# Antibody variants against the UPF0125 protein FPL11_09095

The surface this antibody covers is a set of β-strands and adjoining loops, where hydrophobic side chains lie among acidic and basic ones. It belongs to the UPF0125 protein FPL11_09095 from Gammaproteobacteria. The binder is an Fv, made of the variable domains of a heavy chain (HC) and a light chain (LC).

Target sequence: MAADHRHGPDDWIDVEVAYARPDRQWLIALRVQAGTTARAAVEQSGLLDDIPELDIDAAGVGIFAEPVSAETPLAPGDRVEVYRPLQIDPKAQRRHRARAQRQAQKR

Starting design: VH: QVQLVQSGAEVKKPGASVKVSCKASGYTFTYGAIHWVRQAPGQGLEWMGRIDTIGGGAKYAPRLQDRVTMTRDTSTSTVYMELSSLRSEDTAVYYCARHLFSGLAYWGQGTTVTVSS VL: DVVMTQSPLSLPVTLGQPASISCKSSQSLVFLNTFIFLNWFQQRPGQSPRRLIYWLSKRDSGVPDRFSGSGSGTDFTLKISRVEAEDVGVYYCMQSQQALLTFGQGTRLEIK

A model of the two together, with the target as the first chain:
């Protein structure tokens, strides 16, 4: 892959950000610069203005239903999904973060 | 306004390769991905893969990944789909489609590829 | 792979009457307990497919309001409230929950 061509500061891509609670959903289409991470796309979407208590690191993110690191650079057409924070014990939370980290290294 | 214009019909023999082009206009080519979908005569739609128009990365349907290659040329806003080792079962109309809102929003006119001996 | 199964495969309808097309997925398409990434397409005779519905129930631009999508879990429905002559064609459902897209086998709608 020619990854260097994806990081030009003038290049833009279309992506989506999705988040849901039982009573409301956010499904936001936005245009971001090439090289934008999943975290940055969530921040640029305005989602955190509506939900200032949402912690992306605790919740975790995915792309097309596959967990990834929040630092994963996005491709055109990617759908970033912010998971709901889990009420889990510390061991389960550490396993989730480790799994997401391994997936990001594979991208 | 958005248009995807594909190359013309092709007739090929078994074992050959075919390369179909899809030129995009009416939007900024590098903003989104383009998919390829085919339809055999009288049959349904089969997804073949998609290509990232900025980086040129592609993801292919597992059944076709050994024979299909997708590329793009940003200077001409064109994507290409090449299918090798053609068989009679590859006779189909081949469509390109623009990715938008987790779906296939705009479709090309289709390219008929006929594989016969 | 997520298998999408449509029924009926052939649907003759009297002009002006309602039509209903079913689509069933091999696994739940509910994502984060809320989202359903299900699409419907129309292919008129001799034409390319045209997107009608995305995100389960959202009509694409220019699609008449006689078309509606609904469903839950694994069972989805496209309804046409009053069939018109221009609605003749084949209808496909498609899931886009995963990057590997899969279609139903199609439902041919005809005026009887």
């Amino acid at each position: 892959m020619a990854a260097d061509h994806r990081h030009g500061p003038d290049d833009w891509i279309d992506v989506e950000v999705a988040y849901a609670r039982p009573d409301r959903q956010w499904l936001i289409a936005l245009r971001v610069q090439a090289g934008t991470t999943a975290r940055a796309a969530v921040e640029q979407s305005g989602l955190l203005d509506d939900i200032p208590e949402l912690d992306i690191d605790a919740a975790g993110v995915g792309i097309f239903a596959e967990p990834v690191s929040a630092e994963t650079p996005l491709a055109p057409g990617d759908r970033v999904e912010v998971y709901r924070p889990l009420q889990i014990d510390p061991k389960a939370q550490r396993r989730h973060r480790a799994r997401a980290q391994r997936q990001a290294q594979k991208r | 306004q958005v248009q995807l214009v594909q190359s013309g019909a092709e007739v090929k023999k078994p074992g050959a390769s075919v390369k179909v082009s899809c030129k995009a206009s009416g939007y900024t080519f590098t903003y989104g991905a383009i998919h390829w979908v085919r339809q055999a005569p009288g049959q349904g739609l089969e997804w073949m893969g998609r290509i990232d128009t900025i980086g040129g990365g592609a993801k292919y349907a597992p059944r076709l990944q050994d024979r299909v290659t997708m590329t793009r040329d940003t200077s001409t806003s064109t994507v290409y789909m090449e299918l090798s080792s053609l068989r009679s079962e590859d006779t189909a109309v081949y469509y390109c489609a623009r990715h938008l809102f987790s779906g296939l929003a705009y479709w090309g006119q289709g390219t008929t590829v006929t594989v016969s001996s | 792979d997520v298998v999408m199964t449509q029924s009926p495969l052939s649907l003759p309808v009297t002009l002006g009457q309602p039509a209903s097309i079913s689509c069933k997925s091999s696994q739940s398409l509910v994502f984060l307990n809320t989202f359903i990434f299900l699409n419907w397409f129309q292919q008129r005779p001799g034409q390319s497919p045209r997107r009608l519905i995305y995100w389960l129930s959202k009509r694409d631009s220019g699609v008449p309001d006689r078309f509606s999508g609904s469903g839950s879990g694994t069972d989805f429905t496209l309804k046409i409230s009053r069939v018109e002559a221009e609605d003749v064609g084949v209808y496909y459902c498609m899931q886009s929950q995963q990057a590997l897209l899969t279609f139903g086998q199609g439902t041919r709608l005809e005026i009887k």

Numbering runs sequentially along each chain shown and follows no antibody convention. Every structure and every effect on binding here is computed, so each is a plausible estimate rather than a measurement.

## Candidate 1

Problem: How does the starting design respond to LC F35A + LC F37D, both in CDR-L1?

Solution: The result is a predicted loss. Originally, LC F35 lies across target A18, Y19, A20, Q25, W26 and L27, while LC F37 meets target L27 and R79. The candidate cannot be placed reliably on the target. Removing both rings probably costs packing, but their shares cannot be separated.

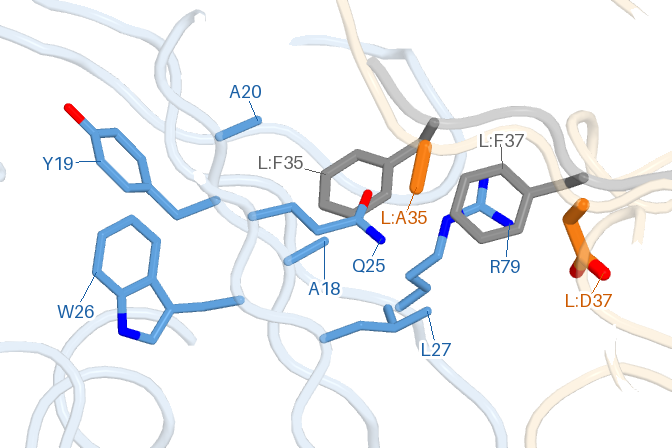
LC F35A + LC F37D is overlaid on the earlier pose near target Y19, W26, L27 and R79, with old side chains gray, new ones orange and target residues blue. Dashes in these pictures mark polar contacts in a single prediction; the text goes by what most predictions agree on, which may be fewer bonds.

## Candidate 2

Problem: What does LC F37Q do alone?

Solution: It gives a predicted loss. Glutamine replaces the ring that rests against target L27 and R79, and no dependable pose emerges. A flexible, polar amide is presumably a poor substitute for a flat, nonpolar face here.

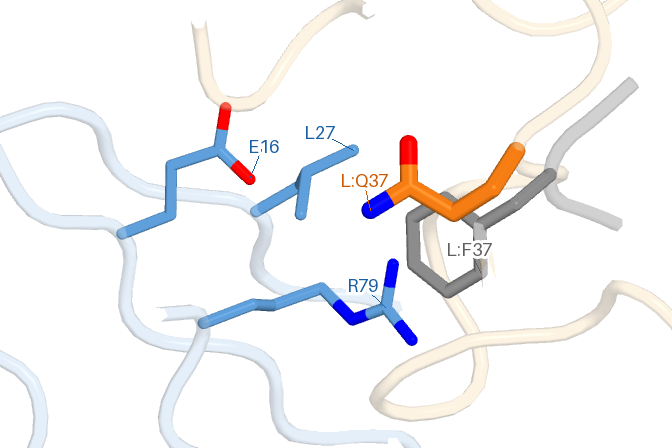
LC F37Q is laid onto the earlier pose beside target E16, L27 and R79.

## Candidate 3

Problem: What follows from LC F31K + LC W55F, in CDR-L1 and CDR-L2?

Solution: A predicted loss follows. Beforehand, LC F31 contacts target A65, E81 and Y83, and LC W55 covers part of target L27. Lysine could in principle pair with target E81, but the new arrangement is too uncertain to tell. Either the added charge or the smaller ring might be responsible.

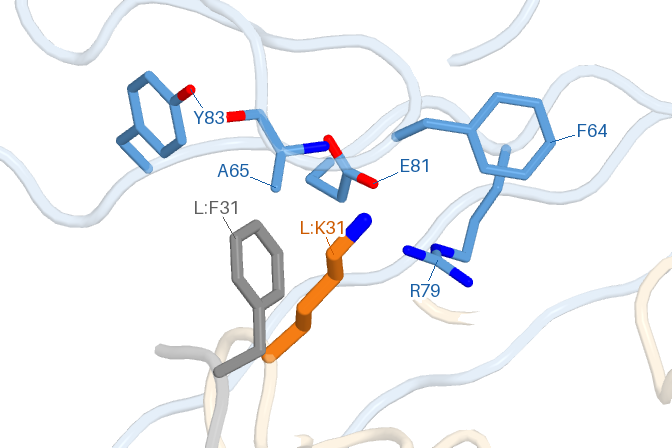
LC F31K is superimposed on the earlier pose near target A65, E81 and Y83.

## Candidate 4

Problem: How does HC G32Y + HC S102E, in CDR-H1 and CDR-H3, compare with the start?

Solution: Predicted binding is about level, and the starting design stays. HC G32 only grazes target P76, whereas the tyrosine lies against target D14 and hydrogen-bonds to it, though HC R98 loses its salt bridge to that aspartate. HC S102 hydrogen-bonds to target E16 and R79. Glutamate instead forms a salt bridge with target R79 but brings a like charge close to target E16. These effects may roughly cancel.

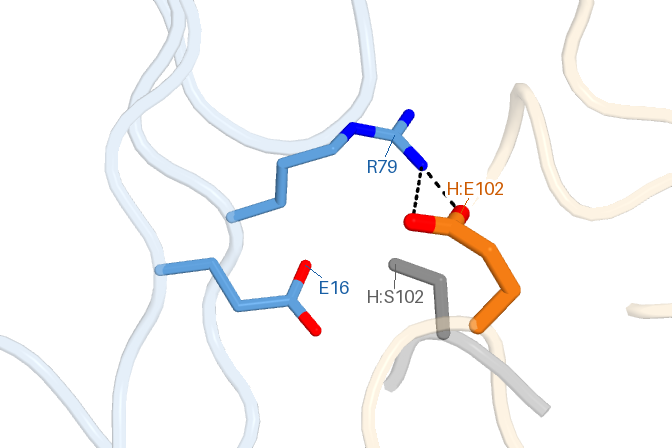
HC S102E appears with target E16 and R79.

## Candidate 5

Problem: HC A33Y + LC F35V enlarges a CDR-H1 residue and shrinks one in CDR-L1. What happens?

Solution: The pair brings a predicted loss. HC A33 makes only glancing contact with target P76, and LC F35 spans the patch around target Y19 and W26. The new contacts are unresolved. Valine may cover too little of that patch, or tyrosine may crowd its surroundings.

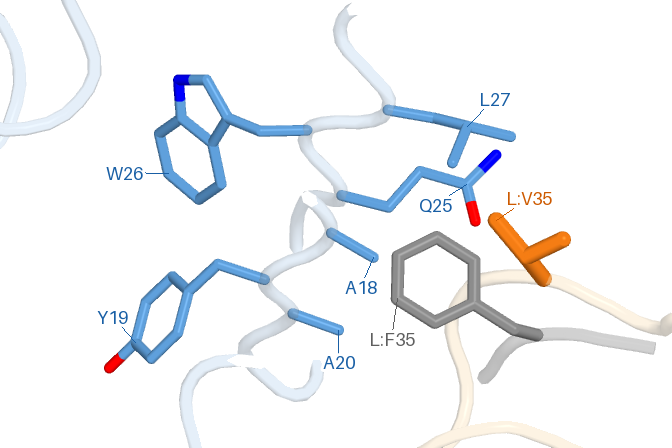
LC F35V is overlaid on the earlier pose against target A18 to A20 and Q25 to L27.

## Candidate 6

Problem: What is the effect of asparagines in CDR-H2 and CDR-L1, through HC G55N + LC T34N?

Solution: The effect is a predicted loss. HC G55 has no lasting contact with the target, while LC T34 sits against target A20 and Q25. Losing glycine could strain a turn, and losing threonine could loosen local packing, but without a trustworthy pose the cause stays open.

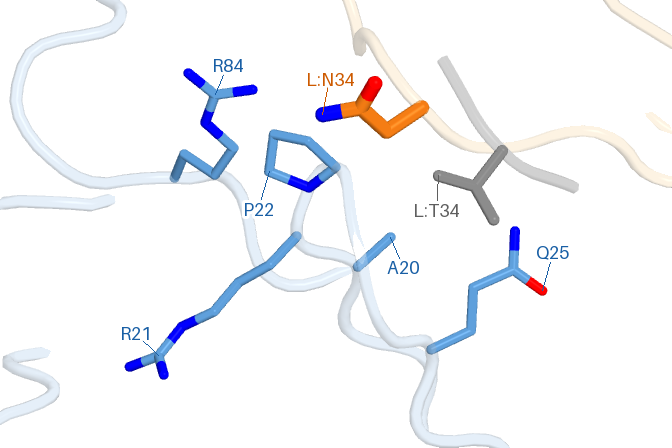
LC T34N is shown among target A20, R21, P22, Q25 and R84.

## Candidate 7

Problem: LC F31L exchanges an aromatic CDR-L1 side chain for an aliphatic one. How does it fare?

Solution: It produces a large predicted gain and becomes the best design so far. Leucine keeps the contacts with target A65 and E81 and gives up target Y83. Next door, LC L32 now reaches target A18 and Y19. Farther away, HC D52 picks up target A75, and HC F101 loses a backbone hydrogen bond to target E16. A smaller side chain that is still hydrophobic may let CDR-L1 settle more closely.

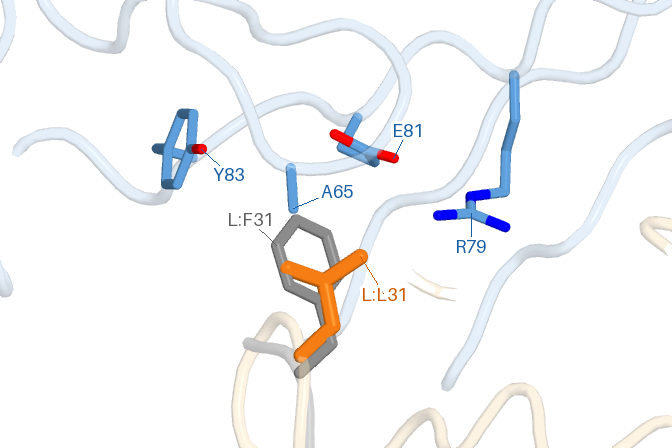
LC F31L is drawn with target A65, R79, E81 and Y83.

## Candidate 8

Problem: With LC L31 carried forward, what does HC D52S + HC T53E do in CDR-H2?

Solution: The predicted loss is large. HC D52 touches target A75 and P76, but serine retains only the proline. Glutamate at HC 53 loses threonine's faint contact with target P76. HC I54 also leaves target I13, and LC L32 leaves target A18 and Y19, suggesting a shift that spreads beyond the altered loop.

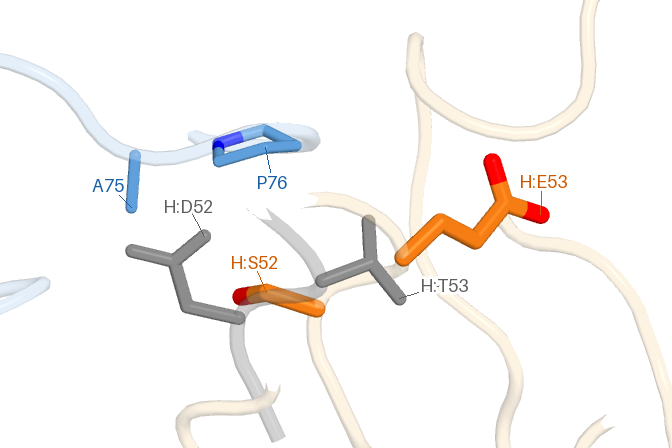
HC D52S + HC T53E is seen beside target A75 and P76.

## Candidate 9

Problem: Where does HC G56W + LC Q98L, in CDR-H2 and CDR-L3, stand against the best design so far?

Solution: It is a predicted gain, and both replacements are carried forward. HC G56 has no stable contact, whereas tryptophan reaches target D4 and H5 near the N-terminus. LC 98 stays peripheral, brushing target F64 as glutamine and target F64 and A65 as leucine. Contacts with target A75 and I13 disappear elsewhere. The broad indole surface is a plausible contributor, though neither replacement is tested alone.

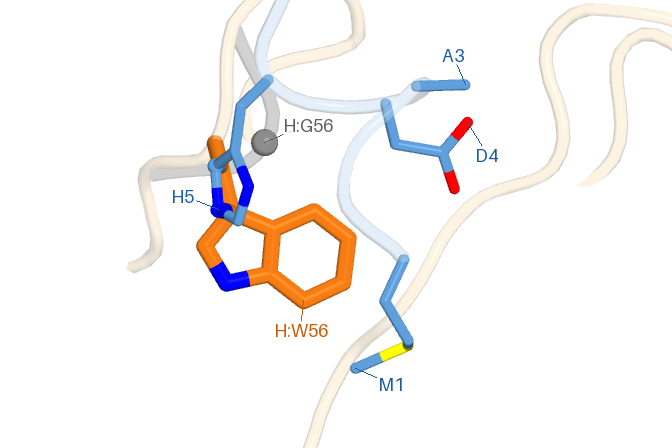
HC G56W is shown with target M1, A3, D4 and H5.

## Candidate 10

Problem: What comes of shortening a CDR-L1 side chain with LC L32V?

Solution: A large predicted loss results. Leucine reaches target A18, Y19, E81 and Y83, and valine holds only the last. New contacts, including a hydrogen bond from LC N33 to target R84, do not compensate. Leucine's extra length appears necessary to bridge this surface.

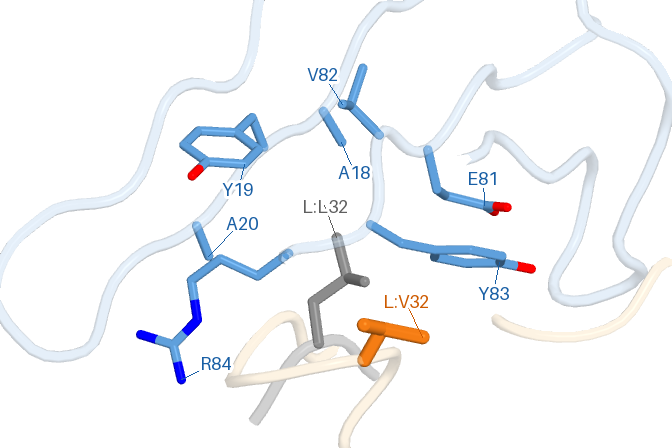
LC L32V appears among target A18, Y19, E81, Y83 and R84.

## Candidate 11

Problem: How does HC Y31H + LC F35L, in CDR-H1 and CDR-L1, turn out?

Solution: This candidate suffers a large predicted loss. Histidine preserves tyrosine's contacts with target W12, D14 and R31, including the backbone hydrogen bond to target D14, and adds a hydrogen bond to target R31. Leucine at LC 35 keeps target A18 to A20 and adds target E81, but releases target Q25 to L27. The salt bridge from HC R50 to target D78 also goes. Reduced coverage by LC 35 seems the likelier cause, although the pairing prevents firm attribution.

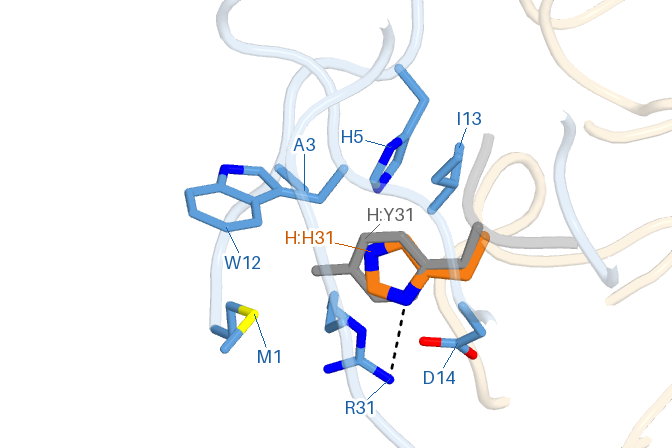
HC Y31H is pictured with target W12, I13, D14 and R31.

## Candidate 12

Problem: LC F37V keeps this CDR-L1 position hydrophobic. What is the outcome?

Solution: The outcome is a large predicted loss. Phenylalanine touches both target L27 and R79, while valine reaches only the arginine. Other contacts lapse too, including LC L31 with target E81 and HC H99 with target F64. Hydrophobicity without the ring's reach seems insufficient.

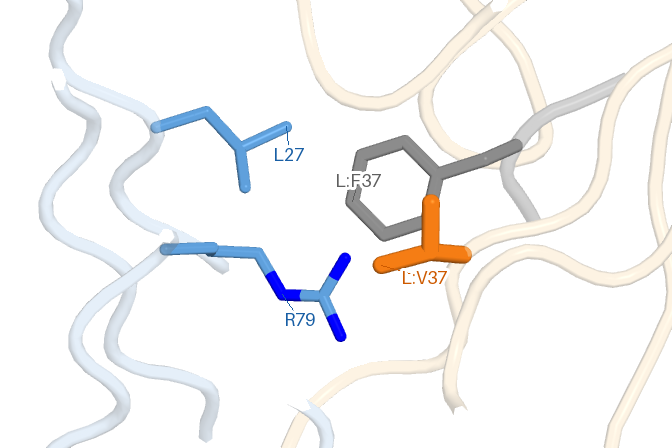
LC F37V is shown beside target L27 and R79.

## Candidate 13

Problem: What happens when CDR-L3 receives LC Q97D + LC A99Y?

Solution: Together they cause a large predicted loss. LC Q97 lies against target A65 and hydrogen-bonds through its backbone to target R79, and LC A99 meets target F64. The candidate has no reliable placement. Aspartate might be repelled by nearby acidic residues, or tyrosine might not fit where alanine does.

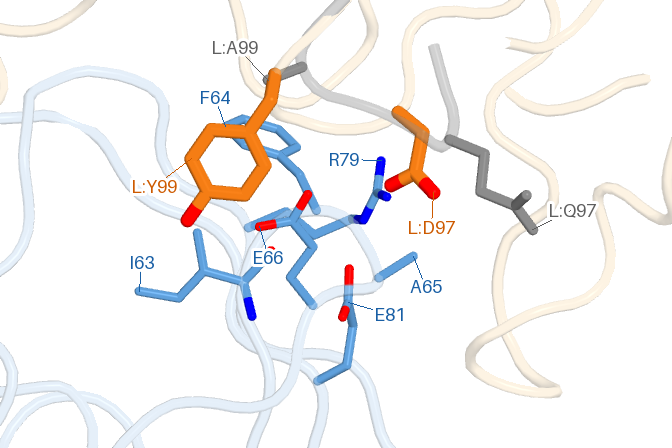
LC Q97D + LC A99Y is laid onto the earlier pose near target F64, A65, E66, R79 and E81.

## Candidate 14

Problem: LC T34Y + LC L98Q puts a ring in CDR-L1 and restores the original glutamine in CDR-L3. How does it compare?

Solution: A predicted gain makes this the best design so far. Threonine contacts target A20 and Q25, whereas tyrosine contacts only the latter. LC 98 still skims target F64 but no longer target A65. Tyrosine may offer target Q25 a broader face, but the contacts do not clearly explain the gain or assign it to one replacement.

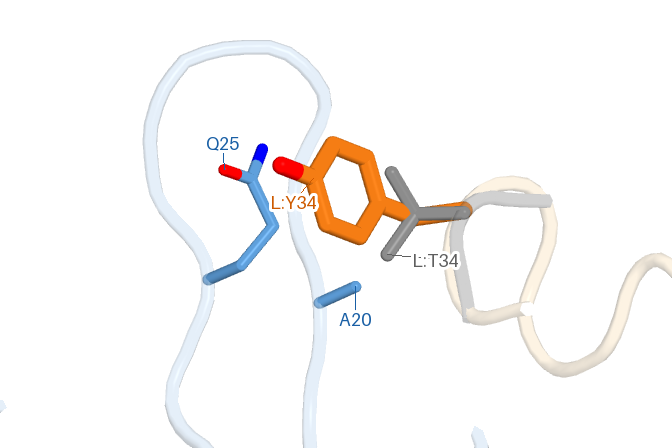
LC T34Y is drawn next to target A20 and Q25.

## Candidate 15

Problem: With LC L31, LC Y34 and HC W56 now in place, what does LC F37Q do?

Solution: Here it gives a large predicted loss. Glutamine stays against target R79 and even hydrogen-bonds to it, but loses target L27. Among other shifts, LC L31 leaves target A65, and HC T30 loses its hydrogen bond to the backbone of target W12. As with valine, the likely lesson is that LC 37 needs to span both target L27 and R79.

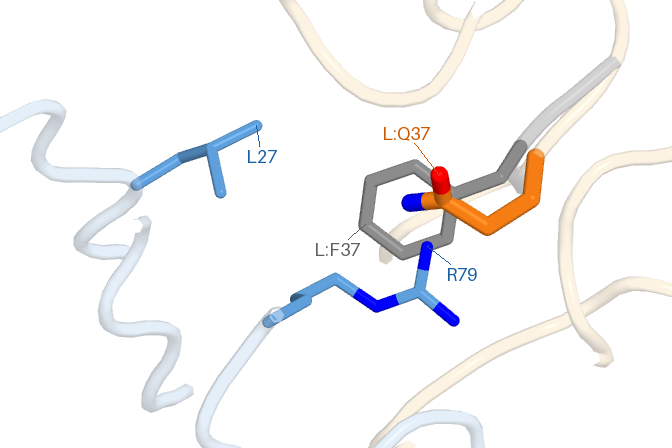
LC F37Q appears alongside target L27 and R79.

## Candidate 16

Problem: How does the design respond to LC L31G + LC Y34K in CDR-L1?

Solution: It shows a large predicted loss. The replacements remove the leucine beside target A65 and E81 and the ring beside target Q25, leaving the binding geometry uncertain. Glycine may leave a gap and loosen the loop, and lysine may pack less well than tyrosine.

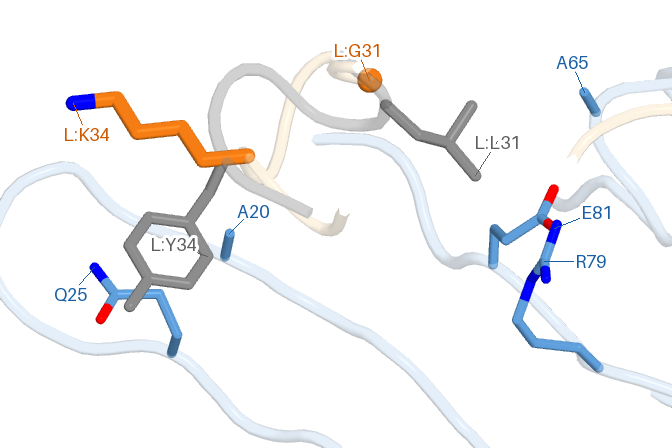
LC L31G + LC Y34K is superimposed on the earlier pose with target A20, Q25, A65, R79 and E81.

## Candidate 17

Problem: What does the single CDR-H2 replacement HC T53L change?

Solution: It leads to a predicted loss and is not kept. Threonine lightly touches target P76, while leucine finds no consistent partner. The hydrogen bond from HC T30 to the backbone of target W12 disappears as well. Since glutamate here also belongs to a losing candidate, compact threonine may help maintain the local loop shape.

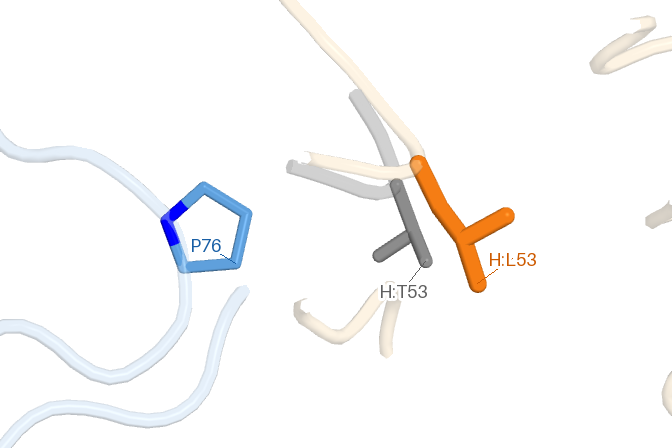
HC T53L is shown near target P76.

## The best design overall

Candidate 14 ranks highest. It differs from the start by HC G56W + LC F31L + LC T34Y, which together give a large predicted gain and a confidently modelled interface.

Final sequence: VH: QVQLVQSGAEVKKPGASVKVSCKASGYTFTYGAIHWVRQAPGQGLEWMGRIDTIGWGAKYAPRLQDRVTMTRDTSTSTVYMELSSLRSEDTAVYYCARHLFSGLAYWGQGTTVTVSS VL: DVVMTQSPLSLPVTLGQPASISCKSSQSLVLLNYFIFLNWFQQRPGQSPRRLIYWLSKRDSGVPDRFSGSGSGTDFTLKISRVEAEDVGVYYCMQSQQALLTFGQGTRLEIK

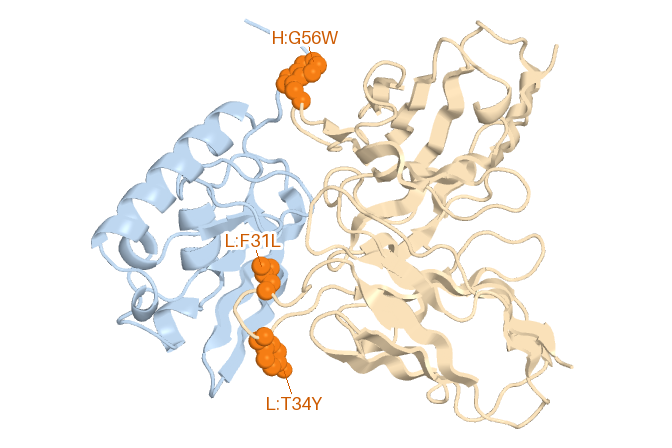
The whole final complex has the target in pale blue and the binder in pale orange, with side chains that differ from the start as orange spheres.

## What this target wants from a binder

The predictions favor a closely fitted, largely hydrophobic CDR-L1. Phenylalanine suits LC 37, where it spans target L27 and R79. Leucine is preferred to phenylalanine at LC 31, beside target A65 and E81, and to valine at LC 32, beside target A18, E81 and Y83. Single replacements support each of these choices. Evidence from pairs also favors phenylalanine at LC 35, across target A18 to A20 and Q25 to L27. LC Y34 and HC W56 are less certain preferences: each arrives with another replacement, and the tryptophan is not among the final design's contacts.

Polar contacts complete the modelled interface. HC T30 and the backbone of HC Y31 hydrogen-bond to the target backbone at W12 and D14, and HC H99 does so at target G77. HC R50 pairs with target D78. HC S102 and LC W55 hydrogen-bond to target E16, while HC S102 and the backbones of LC S96 and LC Q97 engage target R79.

The predictions disfavor shrinking the rings at LC 35 and LC 37, trading the contact with target L27 for a hydrogen bond, and enlarging HC T53. More tentatively, they argue against glycine or lysine at LC 31 and against combining an acid at LC 97 with bulk at LC 99.